# Fitting an antibody Fv to a Bacteroidales DUF3876 protein

A single tyrosine, carried on a loop of the target, sat between the two chains of the starting antibody, surrounded by side chains from both. The target was a DUF3876 domain-containing protein from Bacteroidales, and the sequence used may be just one domain of it. All structures and binding outcomes here were predicted by computer, and none was measured.

Target: MKRKNSKPFAAPQLHTHFPMREICGTWESLCGSPGLKIFHDGSRFRLKFIYKQNTAFTVPLCQSWGITFFYFYGMIRIAYDDERDMLLLTTEGEYKRVYD

Starting Fv: VH: DVQLQESGPGLVKPSQSLSLTCTVTGYSITSGYYWNWIRQFPGNELEWMGYISYDGSTSYNPSLKSRISITRDTSKNQFFLQLNPVTTEDTATYYCARVSPMHPGELYWGQGTLVTVSA VL: DIKMTQSPSLMSASPGEKVTMTCSASSSDGLIYWYQQKPRSSPKPWIYLGSNLFSGVPARFSGSGSGTSYSLTISSMEAEDAATYYCQQLYQTHSTFGAGTKLEIK

Co-folded model of the target and the binder:
Amino acid sequence: MKRKNSKPFAAPQLHTHFPMREICGTWESLCGSPGLKIFHDGSRFRLKFIYKQNTAFTVPLCQSWGITFFYFYGMIRIAYDDERDMLLLTTEGEYKRVYD
Amino acid sequence: DVQLQESGPGLVKPSQSLSLTCTVTGYSITSGYYWNWIRQFPGNELEWMGYISYDGSTSYNPSLKSRISITRDTSKNQFFLQLNPVTTEDTATYYCARVSPMHPGELYWGQGTLVTVSA
Amino acid sequence: DIKMTQSPSLMSASPGEKVTMTCSASSSDGLIYWYQQKPRSSPKPWIYLGSNLFSGVPARFSGSGSGTSYSLTISSMEAEDAATYYCQQLYQTHSTFGAGTKLEIK
Repeated sequence: MKRKNSKPFAAPQLHTHFPMREICGTWESLCGSPGLKIFHDGSRFRLKFIYKQNTAFTVPLCQSWGITFFYFYGMIRIAYDDERDMLLLTTEGEYKRVYD
Repeated sequence: DVQLQESGPGLVKPSQSLSLTCTVTGYSITSGYYWNWIRQFPGNELEWMGYISYDGSTSYNPSLKSRISITRDTSKNQFFLQLNPVTTEDTATYYCARVSPMHPGELYWGQGTLVTVSA
Repeated sequence: DIKMTQSPSLMSASPGEKVTMTCSASSSDGLIYWYQQKPRSSPKPWIYLGSNLFSGVPARFSGSGSGTSYSLTISSMEAEDAATYYCQQLYQTHSTFGAGTKLEIK
């Protein structure tokens, strides 16, 4: 069994910089935003946004300046809550991981 | 429903400053998205000029970088274009637009305003 | 630096003909829009994400493509389709329009 974080001084944290591999997977929005897959394509990490009618758009995942983000015309920042396993995307709200 | 309306002087003299206002209703310009200026020249060429984002950061077309400024007044829900100095080559129809990259089908343009730069 | 190349710059089609025009981008990671513009009117959003029609766009229009190459197709030309068509790429923090394809009715 994986050991849960049980340290009494640990608080849930919203991280802006973390290993990108930690957020790979499939995510669904809690706020009506498009579905999201985060993956490594062999050379870099990418985000794939999935829209109605099975259309999709893919962008590179970036880290610089102590933050995690992608460009989708402008910059959209990503924070990760590793205790709840949730993403927060600027303006789009929270995403939860989808497990098979 | 989101609406954008351009306003400002229709005539500007060369070497002066062009100032336009986009008034936004139905959505707060600080809540999200990217608030753009686009122009169309008399020969019908379209040019993206730049945007101000919901967080106040800006991005400009490199061809305009030394002359352009995009600002906002969040209390009036307005954003502004300044182009200084102008020449007759800046004569165009100017549009403001909300771009929603996460929701690309939610694209809103203003009706446009013609600005003539003439001596 | 993003460059958008539209081809052809001018074309004609008879009623009922299939029409295809193209748009090439210098970057493969951009978001693609198409616009229709008629004389004395503003550009109208027509296609987003390369293939999705905006509301009110006739079903005879379609978009296709990926990466750096995109096409707009009219399955059967109608007189009202005579217009100039523009593509636009949004890439990172910048955007660029193509020069347009003017489509005339024969």

Residues are numbered sequentially along each chain, not by an antibody numbering scheme, and antibody residues are marked VH or VL.

That tyrosine, target Tyr73, hydrogen-bonded to VH Asn36 and VH Trp48 and lay against both CDR3 loops. Nearby, VH Met102 reached into a largely hydrophobic patch that included target Pro34, Phe49, Phe72 and Ile76. A script chose the edits, and each design was compared with the working design, the best one up to that point.

## VL Leu31 to Pro

Changing VL Leu31 to Pro in CDR-L1 was predicted to boost binding. Like leucine, proline rested against target Phe57 and Phe72. Elsewhere, VH Tyr34 gained a hydrogen bond to the backbone of target Tyr73, the VH Pro101 backbone gained one to target Tyr51, and VL Leu49 reached target Thr55. Proline may have stiffened the loop while keeping a nonpolar surface against the aromatic rings. This became the working design.

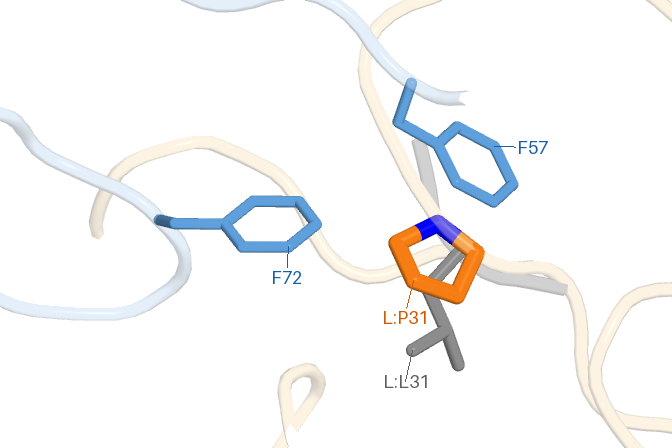
VL Leu31 to Pro beside target Phe57 and Phe72, with the old side chain in gray (overlaid on the new pose), the new one in orange and target residues in blue. Here and below, any dashes link polar atoms that lie close in one sampled model; the text goes by what most predictions agree on, which may be fewer bonds.

## VL Leu90 to Gln

Computed binding went down when VL Leu90 in CDR-L3 became Gln. Glutamine still touched target Tyr73, but VH Asn36 lost its hydrogen bond to that residue and VH Tyr34 lost contact with it. A polar amide probably suited this wall of the tyrosine's pocket less well than leucine, so Leu90 stayed.

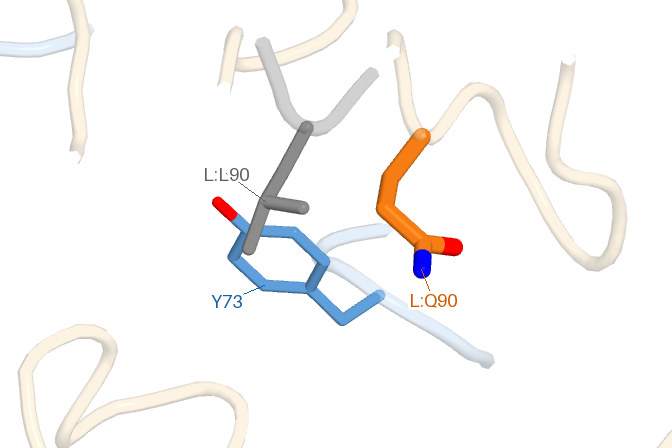
VL Leu90 to Gln next to target Tyr73.

## VH Ser100 to His and VH Gly105 to Glu

Together, VH Ser100 to His and VH Gly105 to Glu left computed binding about the same. Neither original CDR-H3 residue had a consistent target contact, nor did the new glutamate. The histidine hydrogen-bonded to target Glu92, but an exposed polar bond often does little more than replace one to water. Neither edit was kept.

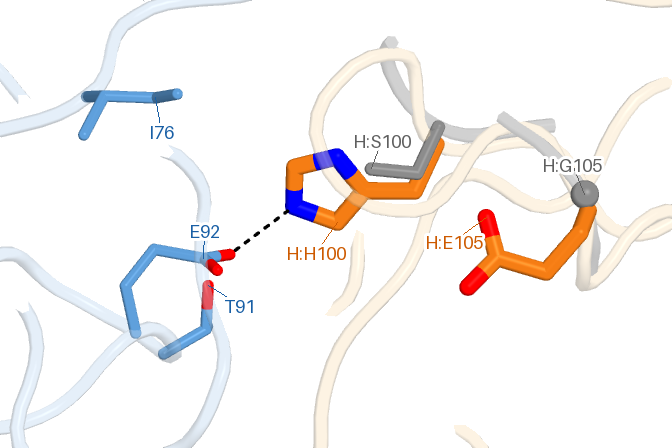
VH Ser100 to His and VH Gly105 to Glu, with target Ile76, Thr91 and Glu92.

## VL Pro31 to Gly

VL Pro31 to Gly was predicted to weaken binding sharply. Proline had covered target Phe57 and Phe72, whereas glycine only grazed Phe72. Leucine and proline had both offered these rings a nonpolar side chain, so its removal was the likely cost, perhaps along with a floppier loop. Pro31 was retained.

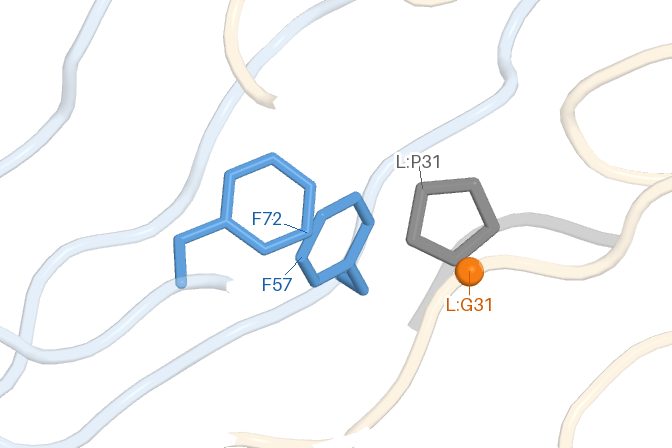
VL Pro31 to Gly beside target Phe57 and Phe72.

## VL Ser51 to Ile

With VL Ser51 changed to Ile in CDR-L2, computed binding held roughly steady. Serine had brushed target Thr55, and isoleucine brushed both Gln53 and Thr55. This polar rim seemed to offer little for a hydrophobic group to bury itself against, and the edit was dropped.

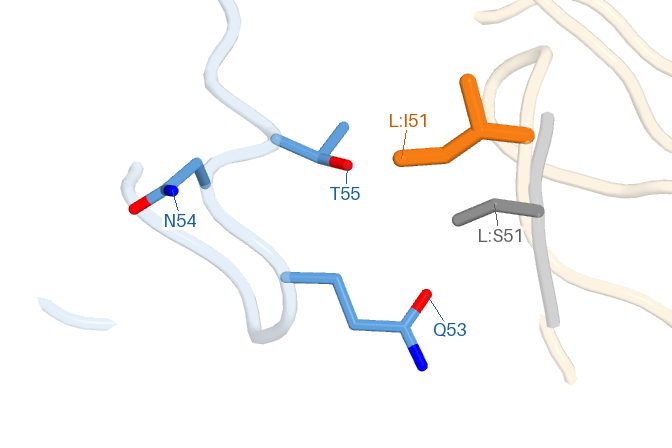
VL Ser51 to Ile near target Gln53, Asn54 and Thr55.

## VL Ser95 to Arg

Replacing VL Ser95 with Arg in CDR-L3 was predicted to diminish binding. Arginine kept serine's contact with target Tyr73 and added a hydrogen bond to its backbone, while VH Asp55 formed a salt bridge with target Arg77. However, VL Pro31 lost target Phe72, and VH Pro101 lost its bond to target Tyr51. Accommodating a long, charged side chain may have disturbed the wider fit. The working design was unchanged.

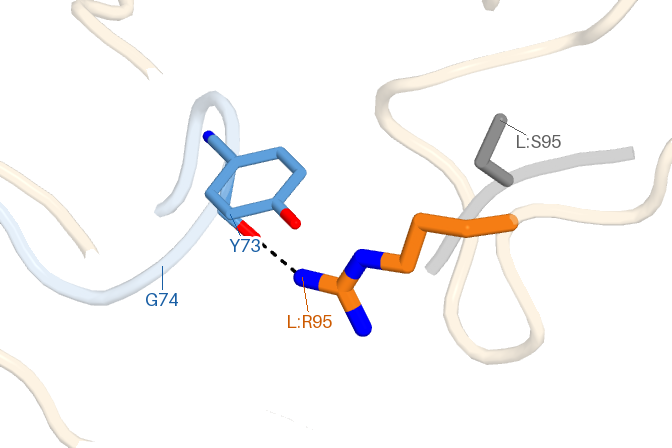
VL Ser95 to Arg with target Tyr73 and Gly74.

## VH Tyr54 to Val and VL Leu90 to Ile

Pairing VH Tyr54 to Val with VL Leu90 to Ile sent computed binding down. In CDR-H2, the tyrosine had lain across target Thr90 and Thr91, while the shorter valine scarcely reached Thr91. Isoleucine maintained leucine's contact with target Tyr73. The lost aromatic surface was the more visible change, but neither edit was tested alone. Both were discarded.

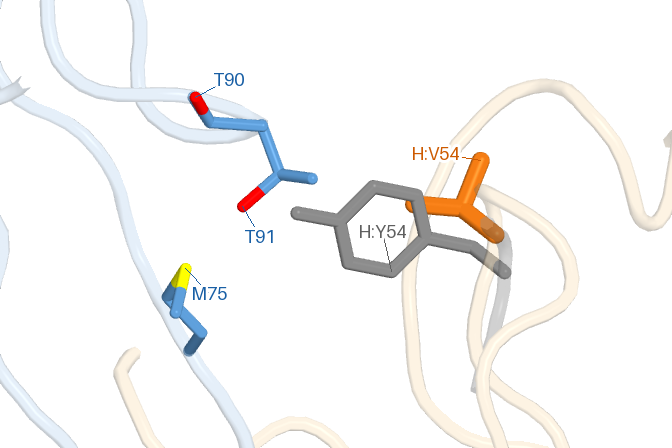
VH Tyr54 to Val near target Met75, Thr90 and Thr91.

## VL Gln92 to Leu

VL Gln92 to Leu made little difference to computed binding. Both residues leaned on target Tyr71 and formed main-chain hydrogen bonds with the backbone of target Tyr73 and Gly74. Such bonds need no particular side chain, which could explain the tolerance at this CDR-L3 position. The working design kept glutamine.

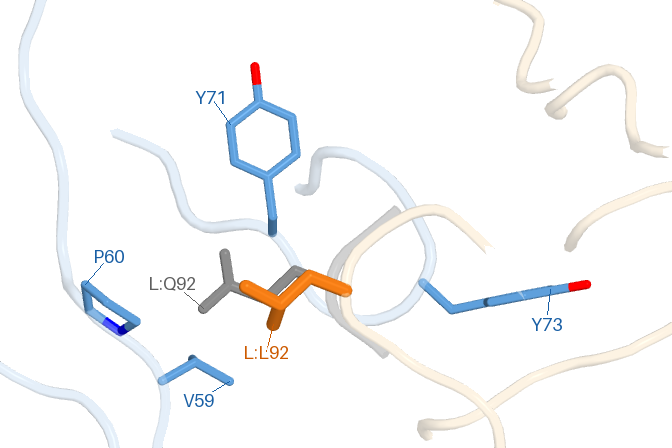
VL Gln92 to Leu with target Val59, Pro60, Tyr71 and Tyr73.

## VH His103 to Arg

Computed binding fell with VH His103 to Arg in CDR-H3. Histidine had rested on target Ser33 and hydrogen-bonded to Glu92. Arginine formed a salt bridge with Glu92 and hydrogen bonds to Ser33 and the backbone of Cys31 and Glu92, while VL Leu49 lost target Thr55. The new bonds may not have repaid the cost of stripping water from a flexible, charged group and fixing it in place. His103 stayed.

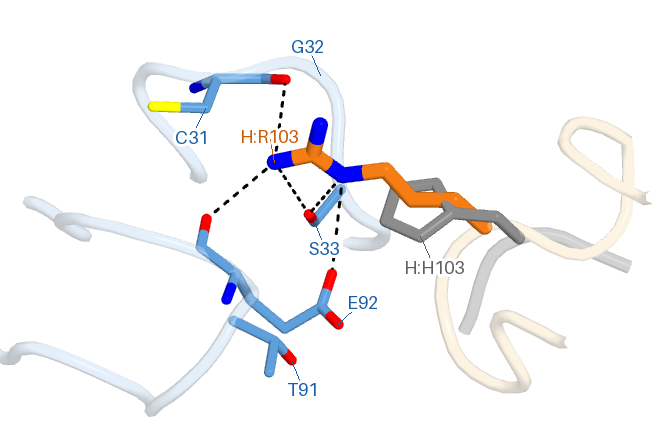
VH His103 to Arg among target Cys31, Gly32, Ser33, Thr91 and Glu92.

## VH Ser31 to Gly

Trimming VH Ser31 to Gly in CDR-H1 left computed binding essentially level. Serine had only skimmed target Thr91, and glycine made no lasting contact, so there was apparently little to lose. The edit was not carried forward.

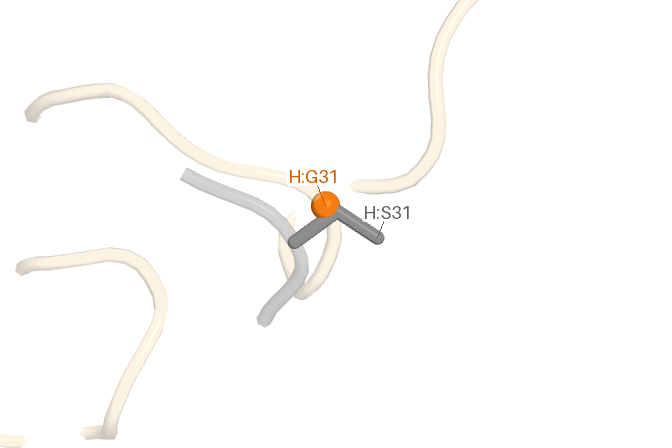
VH Ser31 to Gly, with no target residue close enough to be drawn.

## VL Leu49 to Arg and VL Thr93 to Ser

The combination of VL Leu49 to Arg and VL Thr93 to Ser was predicted to diminish binding greatly. In CDR-L2, leucine had touched target Tyr51 and Thr55, but arginine kept only Tyr51. In CDR-L3, serine gave up threonine's contact with target Tyr71, and neighboring VL Gln92 lost that ring too. Either the added charge or the missing methyl group could have been responsible, and both edits were set aside.

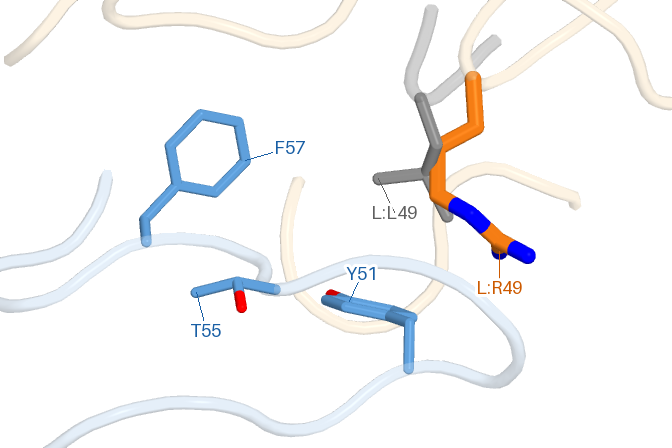
VL Leu49 to Arg facing target Tyr51, Thr55 and Phe57.

## VL Ser51 to Leu

VL Ser51 to Leu had no clear effect on computed binding. Where serine had skimmed target Thr55, leucine made only glancing contact with Gln53 and Thr55. As with isoleucine, extra hydrophobic bulk seemed to find no use at this edge, and serine remained.

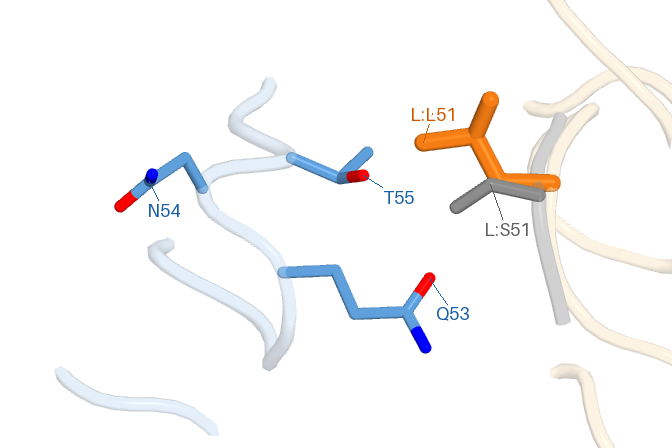
VL Ser51 to Leu near target Gln53, Asn54 and Thr55.

## VL Ser95 to Leu

Changing VL Ser95 to Leu was predicted to strengthen binding. Leucine, like serine, sat against target Tyr73, and VH Tyr51 took over from VH Tyr34 in hydrogen-bonding to that residue's backbone. The gain came even though VH Val99 lost target Tyr73 and VL Gln92 lost target Tyr71. Leucine plausibly gave the tyrosine more nonpolar cover than serine, without arginine's length and charge. Leu95 joined Pro31 in the working design.

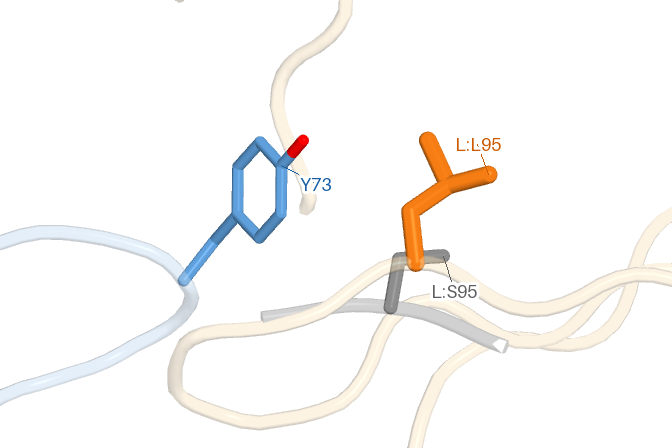
VL Ser95 to Leu against target Tyr73.

## VH Pro101 to Leu

VH Pro101 to Leu in CDR-H3 was predicted to weaken binding. Leucine preserved proline's backbone bond to target Tyr51 and its contact with Phe72, but no longer touched Tyr73. Although VH Val99 regained that tyrosine, framework residue VH Trp48 lost its hydrogen bond to it. Proline's compact ring probably helped shape the pocket, and it was kept.

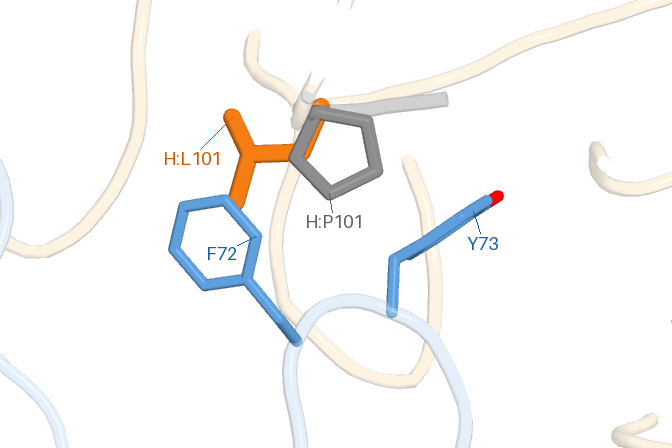
VH Pro101 to Leu beside target Phe72 and Tyr73.

## VL Leu49 to Thr

Computed binding went down steeply with VL Leu49 to Thr. In the working design, leucine now spanned target Tyr51 and Phe57, whereas threonine reached only Tyr51. Some contacts appeared elsewhere, but VH Pro101 lost its bond to target Tyr51, and VH Tyr54 lost target Thr90 and a bond to the Met75 backbone. Consistent with the arginine design, this aromatic surface appeared to favor a sizable nonpolar partner. Leu49 stayed.

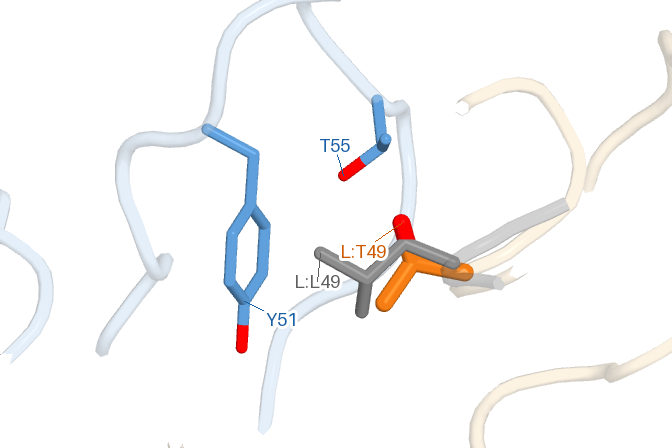
VL Leu49 to Thr near target Tyr51 and Thr55, with the old binder overlaid on the new pose.

## VH Tyr34 to Trp and VL Gln92 to Ile

Computed binding went up when VH Tyr34 to Trp was combined with VL Gln92 to Ile. In CDR-H1, tryptophan kept tyrosine's contacts with target Tyr73 and Gly74 and extended to Ile76. Isoleucine lost glutamine's backbone bond to target Tyr73 and only brushed Tyr71 and Tyr73, while VH Val99 returned to Tyr73. The larger ring offered a plausible explanation, but the edits were not separated, so neither could be credited alone. Both entered the working design.

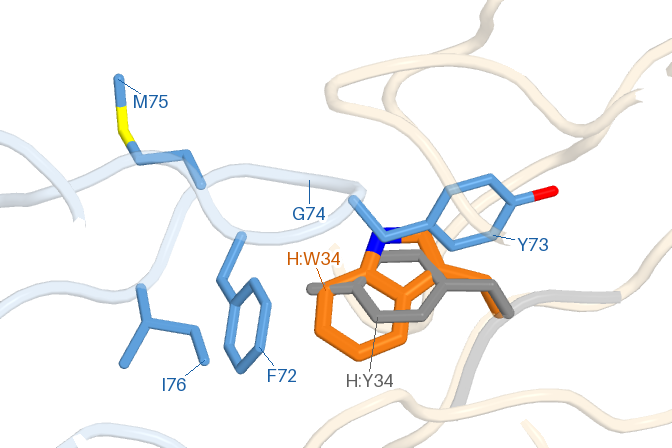
VH Tyr34 to Trp with target Phe72, Tyr73, Gly74, Met75 and Ile76.

## The resulting Fv

The best design carried VH Tyr34 to Trp, VL Leu31 to Pro, VL Gln92 to Ile and VL Ser95 to Leu. It was predicted to bind far more strongly than the starting Fv, and its interface was modelled with confidence.

Final Fv: VH: DVQLQESGPGLVKPSQSLSLTCTVTGYSITSGYWWNWIRQFPGNELEWMGYISYDGSTSYNPSLKSRISITRDTSKNQFFLQLNPVTTEDTATYYCARVSPMHPGELYWGQGTLVTVSA VL: DIKMTQSPSLMSASPGEKVTMTCSASSSDGPIYWYQQKPRSSPKPWIYLGSNLFSGVPARFSGSGSGTSYSLTISSMEAEDAATYYCQQLYITHLTFGAGTKLEIK

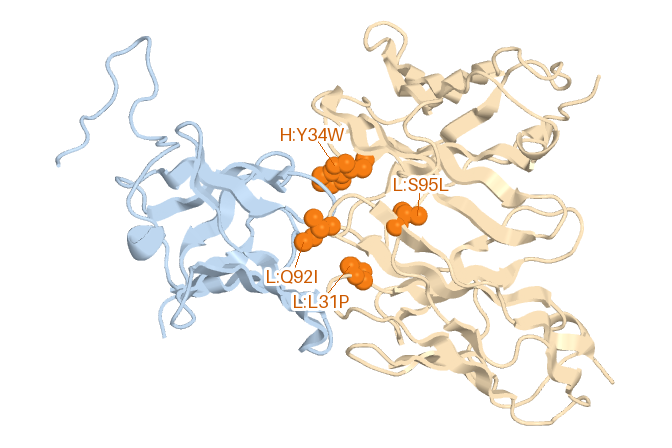
The whole final complex, with the target in pale blue, the binder in pale orange and side chains that differ from the start as orange spheres.

## What this target wants from a binder

The predictions favored enclosing target Tyr73 in a mostly nonpolar pocket made from VL Leu90, VL Leu95, VH Trp34, VH Val99 and VH Pro101. Hydrogen bonds came from VH Asn36, VH Trp48, VH Tyr51 and the VL Thr93 backbone.

Around that pocket, they favored nonpolar cover for the target's other aromatic rings: VL Pro31 against Phe57 and Phe72, and VL Leu49 against Tyr51 and Phe57. Histidine was preferred to arginine at VH position 103, beside target Glu92. VH Tyr54 over target Thr90 and Thr91 looked worth keeping, though it was changed only in a pair, and VH Met102 held its hydrophobic patch without ever being varied.

The predictions argued against shrinking VL positions 31 and 49 to glycine and threonine respectively, replacing VH Pro101 with leucine, or placing glutamine or arginine in the VL wall of the tyrosine's pocket. Edits at the rim, such as VL position 51 and VH position 31, changed little. Extra hydrogen bonds and salt bridges did not by themselves raise computed binding, which tended to follow a close nonpolar fit around the target's aromatic residues.